# Side-chain changes in a nanobody against a bacterial methyltransferase domain

A tryptophan in a loop near the end of the target chain marks this site, where it forms a nonpolar patch with a proline and a leucine, beside a helical surface. The target is a bacterial 6-O-methylguanine DNA methyltransferase, DNA binding domain protein, and the binder is a nanobody. All structures and effects on binding described here are computational predictions, not measurements.

Target sequence: MAVDIASFRKDVYSIVASIPRGRVLSYGQVAWLTGHPTHCRLVGSVLHGAAESDGLPCHRVVNSAGRTVPGWQEQRRLLEAEGITFRPNGCVDMKKWQWKLE

Starting nanobody: EVQLVESGGGLVQPGGSLRLSCAASGFSWFKMYYIHWVRRAPGKGEELVARIHPLLGSTYYADSVKGRFTISADISKNTAYLQMNSLRVEDTAVYYCARSLGPPPDGSDFSDADHWGQGTLVTVSS

Here is the predicted structure of the unmutated complex.
């Protein structure tokens, strides 16, 4: 059976809302934390559907390499305002800023 | 250091009730960890009894305890609970709590548990 989208969306939103300022998670980490580790693309779809006016810190989710969403220029500025640094290749320094849940 | 401390075990007659507690300390982000209750009966292997994700609210119960046991968590106290009602002799075991972030649980799976308590003994006997 396919994942229940409404339940999955609720879980994704709860996890993303919990990401501390100044930390990031990858789409794969979010999927894993929901209990559906193979659904990282669905995490992306769910978050692309979320309105930023809802206060959800979607900008704190990047891919496993630390790449921000193509075409979302504000994302980098939001992350930098939180103190997050980027590598010369344009990706978040995941070694430093990835949330380890410790 | 990460600590999980179980309490609430004891001797009870069949049909009785006990409430077990699992108090967590030494780590942040309690709400993001699955908390498992696992029991080991004399001469038996380990059996997952119940599991909860405090943030997401999801629960799992072994068929042997459904309708009799209830798992819950109080995020503000970093504590999980197992309310055990209608106890039977076969519920006699040492009950452990454990935590995990993953992999995502599949039914009775607890293989990724990374920290365990010392256990609390529950004896159900006439």
């Amino acid at each position: 059976m396919a994942v229940d989208i409404a339940s999955f969306r609720k879980d994704v939103y709860s996890i993303v809302a919990s990401i501390p300022r100044g930390r990031v998670l990858s789409y794969g980490q979010v999927a894993w934390l929901t209990g559906h580790p193979t659904h990282c693309r669905l995490v992306g779809s769910v978050l692309h559907g979320a309105a930023e006016s809802d206060g959800l810190p979607c900008h704190r989710v990047v891919n496993s390499a630390g790449r921000t969403v193509p075409g979302w220029q504000e994302q980098r500025r939001l992350l930098e305002a939180e103190g997050i640094t980027f590598r010369p290749n344009g990706c978040v320094d995941m070694k430093k800023w990835q949330w380890k849940l410790e | 250091e990460v600590q999980l401390v179980e309490s609430g075990g004891g001797l009870v007659q069949p049909g009785g009730s006990l409430r077990l507690s699992c108090a967590a300390s030494g780590f942040s982000w309690f709400k993001m960890y699955y908390i498992h209750w696992v029991r080991r009966a004399p001469g038996k292997g380990e059996e997952l009894v119940a599991r909860i994700h405090p943030l997401l609210g999801s629960t799992y119960y072994a068929d042997s305890v459904k309708g009799r046991f209830t798992i819950s968590a109080d995020i503000s106290k970093n504590t999980a609970y197992l309310q055990m009602n209608s106890l039977r002799v076969e519920d006699t075991a040492v009950y452990y709590c454990a935590r995990s972030l993953g992999p995502p649980p599949d039914g009775s799976d607890f293989s990724d548990a990374d920290h365990w308590g010392q256990g609390t003994l529950v004896t159900v006997s006439s």

Numbering runs sequentially along each chain, without an antibody scheme. In the starting model, the binder's CDR1 loop sets W29 and M32 against target W99 and its neighbours. CDR2 brings L55 and L56 to the helix carrying target I15, while binder L101, in CDR3, meets target W32 and the target's own L101. Each candidate is made from the current lead, initially this design.

## Candidate 1: L56V

What L56V produces is weaker predicted binding. In CDR2, L56 lies against target D11 and I15, whereas the valine variant cannot be placed reliably. Valine is shorter and branches nearer the backbone, so it may not reach the same surface. Leucine stays.

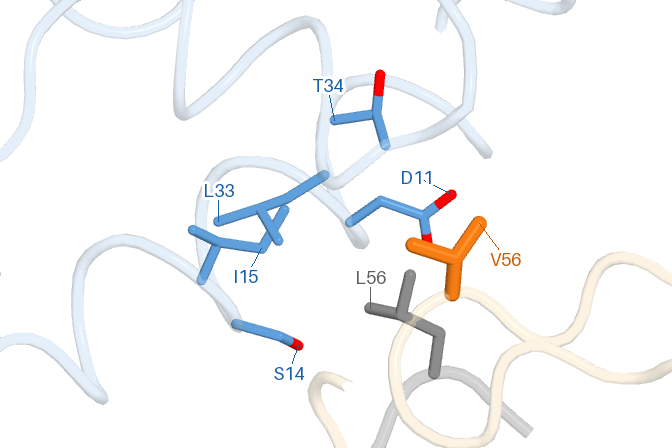
L56V near target D11 and I15, with the old side chain gray, the new one orange and target residues blue. Dashes in these pictures mark polar contacts in a single prediction; only those that persist from model to model count as bonds in the text.

## Candidate 2: P103A

In our computational screen, P103A is predicted to weaken binding. This CDR3 proline only grazes target W32, and the alanine variant has no dependable bound model. So light a contact explains little, although losing the ring could loosen the loop or remove useful nonpolar bulk. The mutation is dropped.

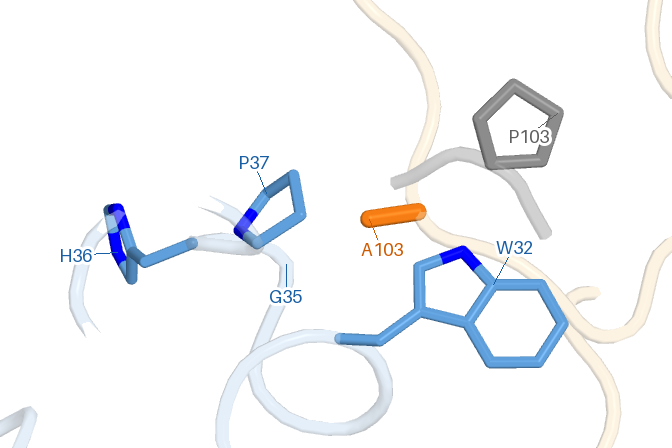
P103A beside target W32, G35, H36 and P37.

## Candidate 3: P104S

Against the current lead, P104S wins on predicted affinity. Neither proline nor serine at this CDR3 position keeps a steady contact with the target. Elsewhere, binder Y34 gains a hydrogen bond to the backbone of target G35, and binder L56 gains contact with target T34. Serine allows more backbone freedom than proline, which may let the binder settle differently. P104S is carried forward.

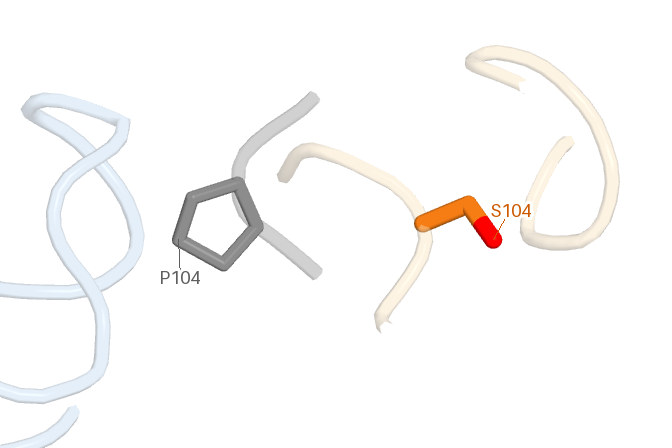
P104S, with the old binder laid onto the new pose and no target residue close enough to draw.

## Candidate 4: L56R

Following L56R, the complex shows greatly impaired binding in the prediction. Binder L56 now touches target D11, I15 and T34, but with arginine the docking is uncertain. A salt bridge to D11 might look attractive, yet a long, charged side chain probably suits the nonpolar surface of I15 poorly. The current lead stands.

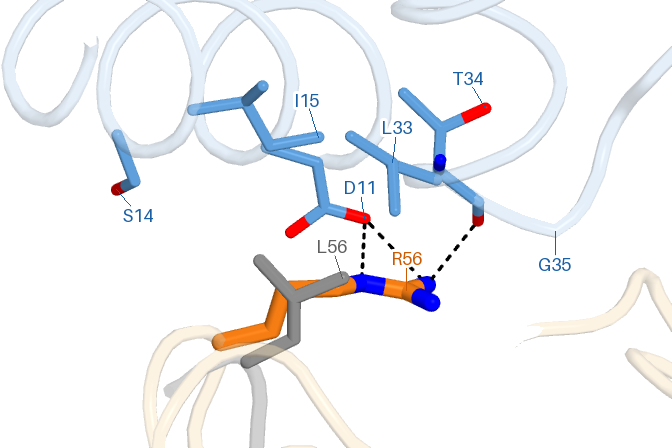
L56R among target D11, I15, L33 and T34.

## Candidate 5: M32W

M32W produces much weaker predicted binding. The CDR1 methionine nestles against target I15, W99 and L101, and no trustworthy arrangement emerges for its replacement. Methionine can bend to fit among nonpolar neighbours, whereas a rigid indole may be too large for the space. M32 is retained.

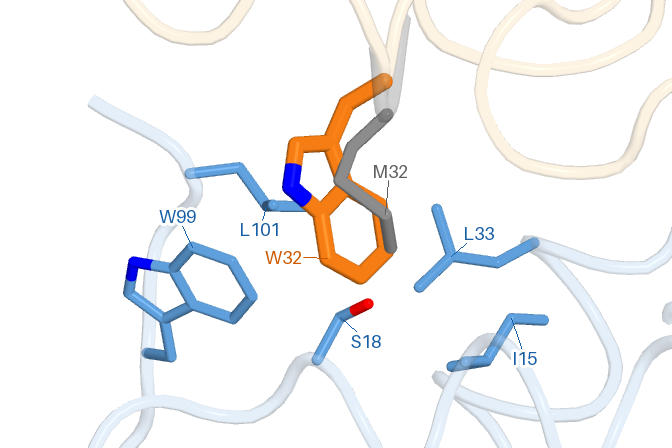
M32W near target I15, L33, W99 and L101.

## Candidate 6: L55N

Our screen predicts that L55N weakens binding sharply. In CDR2, L55 rests on target S14 and I15, while the variant's placement is unresolved. Asparagine is close to leucine in size, so polarity is the likelier problem: its amide would give up water to cover an isoleucine side chain that offers no hydrogen bond. L55 stays.

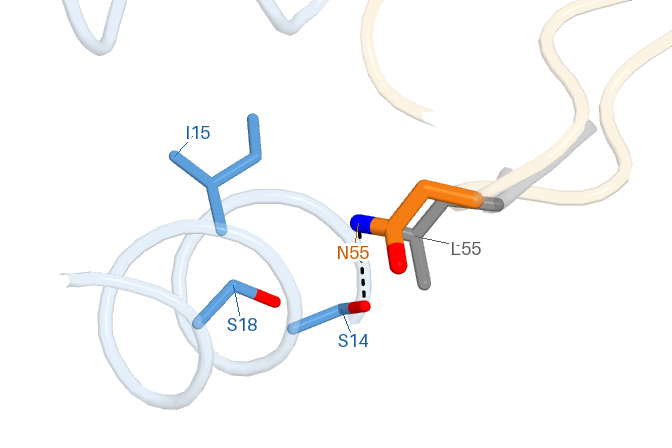
L55N beside target S14, I15 and S18.

## Candidate 7: P103Y

Against the current lead, P103Y loses heavily on predicted affinity. With S104 beside it, binder P103 lies against target W32 and G35 and hydrogen-bonds to W32 through its own backbone. The tyrosine variant gives no reliable contacts to compare. Its large ring may crowd this close approach, and the mutation is set aside.

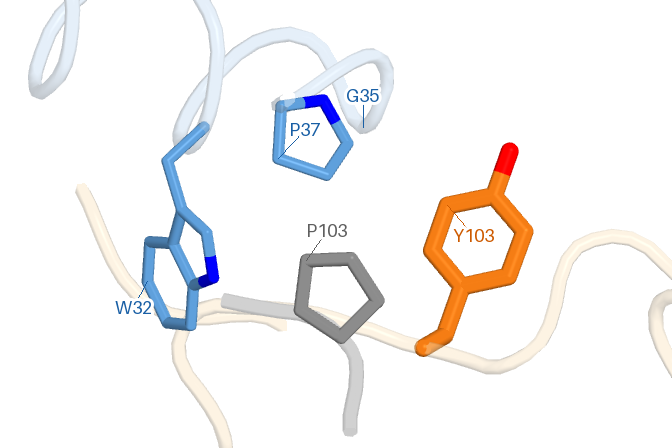
P103Y near target W32, G35 and P37.

## Candidate 8: L56I

Following L56I, modelled binding is severely impaired. Leucine's fit against target D11, I15 and T34 gives way to an uncertain complex. Because isoleucine has the same atoms and is also nonpolar, the result points to shape, with a branch next to the backbone apparently fitting poorly. The current lead is unchanged.

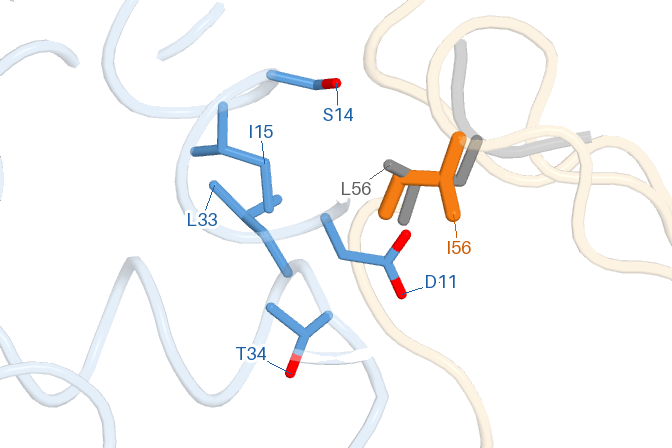
L56I with target D11, S14, I15 and T34.

## Candidate 9: L56N

What L56N produces is far weaker computed binding. The model cannot say what replaces leucine's contacts with target D11, I15 and T34. Asparagine branches at the same point as leucine but is polar, suggesting that a similar outline is not enough without a nonpolar surface. The mutation is not kept.

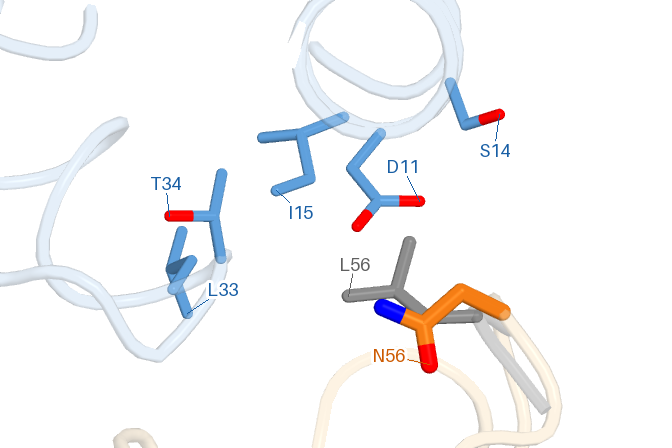
L56N laid onto the earlier design's pose, near target D11, I15 and T34.

## Candidate 10: L56F

In the screen, L56F is predicted to weaken binding greatly. Leucine sits against target D11, I15 and T34, while the phenylalanine variant finds no convincing position. The side chain remains hydrophobic, but a broad, flat ring may not fit between these helical residues. Leucine remains.

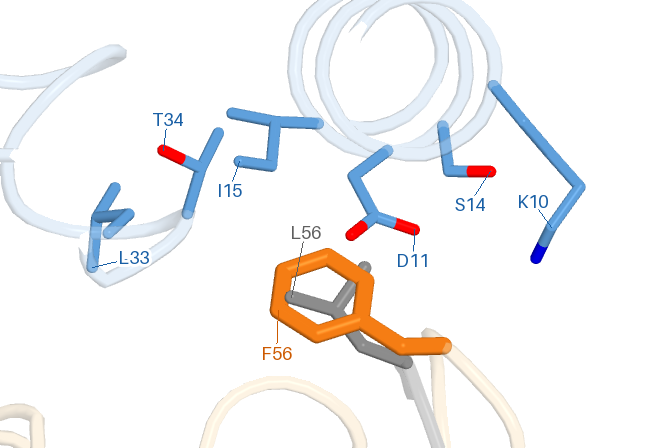
L56F among target K10, D11, I15 and T34.

## Candidate 11: Y33V

Compared with the current lead, Y33V loses by a wide margin on expected affinity. In CDR1, Y33 hydrogen-bonds to the backbone of target L101. The variant's geometry is uncertain, but valine has neither tyrosine's reach nor its hydroxyl, so loss of that bond is a plausible cause. Y33 is kept.

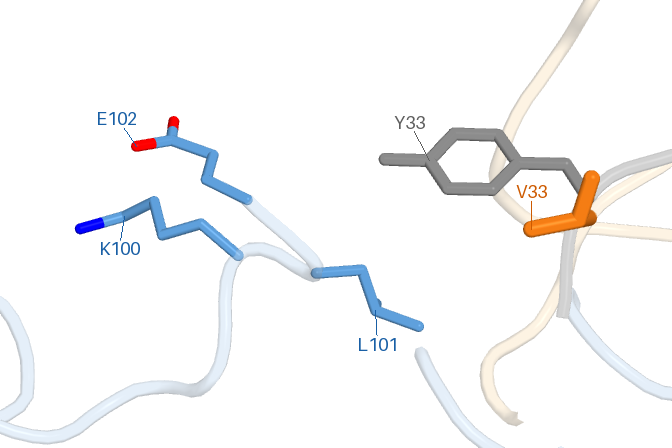
Y33V laid onto the earlier design's pose, beside target K100, L101 and E102.

## Candidate 12: L56V with S104 present

Following L56V, the S104-bearing complex shows strongly impaired predicted binding. Valine again yields no dependable docking. The setback is larger than in the starting design, perhaps because leucine now has target T34 to lose as well as D11 and I15. The current lead holds.

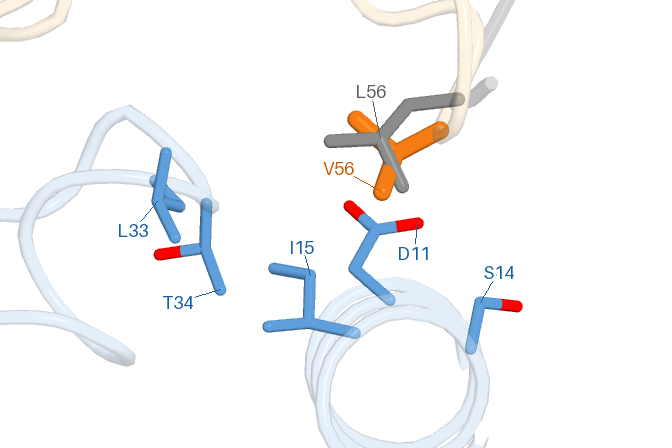
L56V beside target D11, I15, L33 and T34.

## Candidate 13: W29F

W29F produces a large drop in modelled binding. The CDR1 tryptophan spans target P20, W99 and L101, and the phenylalanine variant cannot be positioned with confidence. An aromatic ring alone seems insufficient, possibly because this patch needs the wider face of an indole. W29 stays.

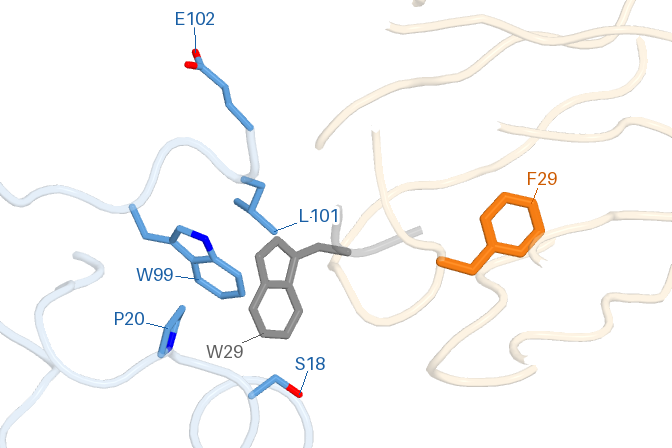
W29F laid onto the earlier design's pose, near target P20, W99, L101 and E102.

## Candidate 14: S28K

Our screen predicts that S28K strengthens binding greatly. In CDR1, serine only brushes target E102, and lysine makes no persistent target contact. Neighbouring binder W29, however, regains a hydrogen bond to the E102 backbone that it has in the starting model. Meanwhile, binder Y34 loses its bond to target G35, and binder L56 loses contact with target T34.

Lysine's positive charge may draw the loop toward the acidic E102, but no stable salt bridge appears, and the contacts do not fully explain so large a gain. P104S + S28K becomes the current lead.

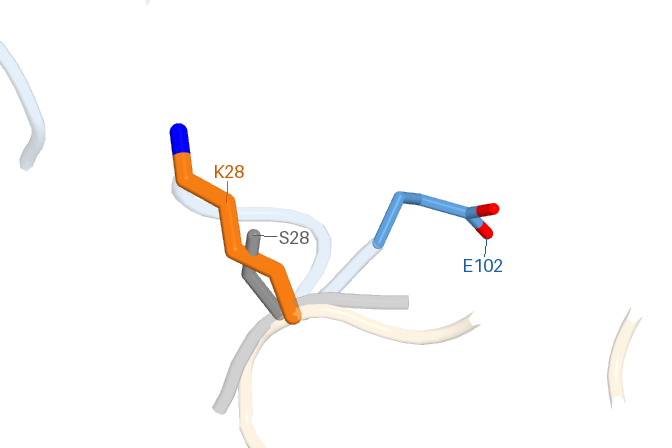
S28K with target E102.

## Candidate 15: P103I

Against the current lead, P103I wins on predicted affinity. In this background, the CDR3 proline lies against target G35, and isoleucine does the same, so the contacts do not account for the difference. A medium-sized aliphatic group may cover that surface better than alanine or proline without tyrosine's bulk, although each replacement is tested in a different lead. P103I is carried forward.

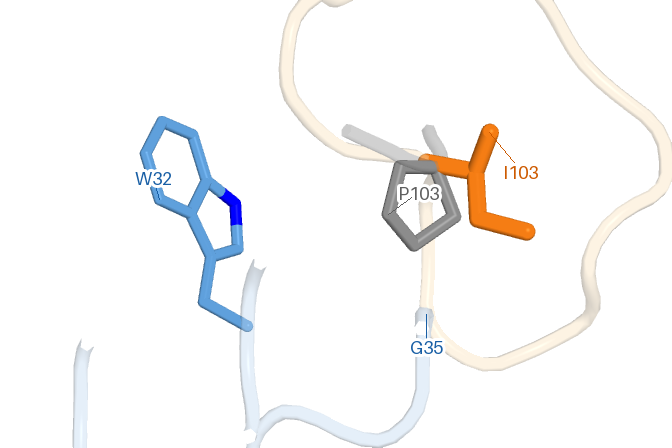
P103I beside target W32 and G35.

## Candidate 16: L56M

Following L56M, the complex shows impaired computed binding. Methionine keeps leucine's contacts with target D11 and I15 and also reaches T34. Touching more of the target evidently need not help, perhaps because a flexible chain costs more to hold still or fills the space less snugly than leucine. The mutation is dropped.

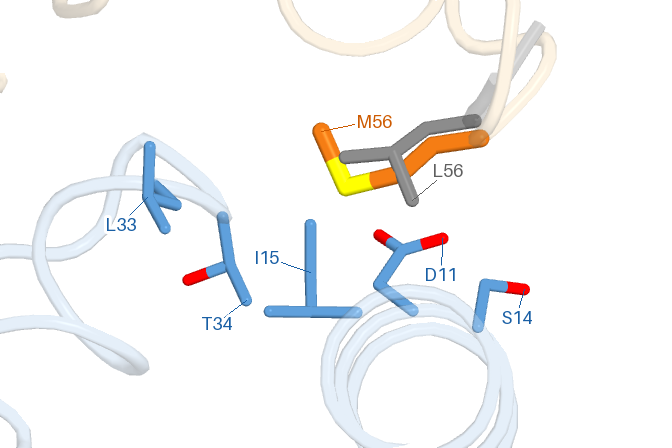
L56M near target D11, I15 and T34.

## The resulting design: S28K + P103I + P104S

The best design overall carries S28K + P103I + P104S. It is predicted to bind far better than the start, and its interface is modelled with confidence.

Final nanobody: EVQLVESGGGLVQPGGSLRLSCAASGFKWFKMYYIHWVRRAPGKGEELVARIHPLLGSTYYADSVKGRFTISADISKNTAYLQMNSLRVEDTAVYYCARSLGISPDGSDFSDADHWGQGTLVTVSS

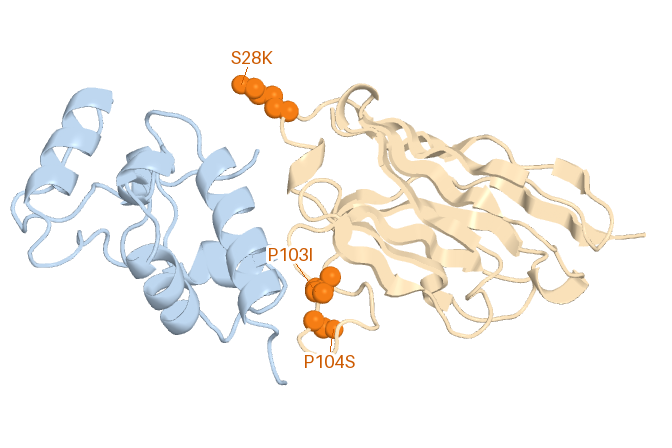
The whole final complex, with the target pale blue, the binder pale orange and the side chains of S28K + P103I + P104S as orange spheres.

## What this target wants from a binder

The predictions favor closely fitted nonpolar side chains, supported by hydrogen bonds to the target's backbone. In CDR1, that means a broad tryptophan at 29 over target P20, W99 and L101, also bonded to the E102 backbone. It also means a pliable methionine at 32 against target I15, W99 and L101, and a tyrosine at 33 bonded to the backbone of target L101. In CDR2, leucines at 55 and 56 cover the helix around target I15, with leucine preferred to every alternative tried at 56.

In CDR3, binder L101 meets target W32, L33 and L101, though no candidate tests it. Isoleucine is favored at 103 against target G35. Lysine at 28 and serine at 104 are favored too, apparently through indirect effects.

The predictions argue against smaller side chains at binder positions 29 and 33, polar replacements for the CDR2 leucines, and bulky aromatics at 32, 56 or 103. At 56, they disfavor even conservative changes in length or branching.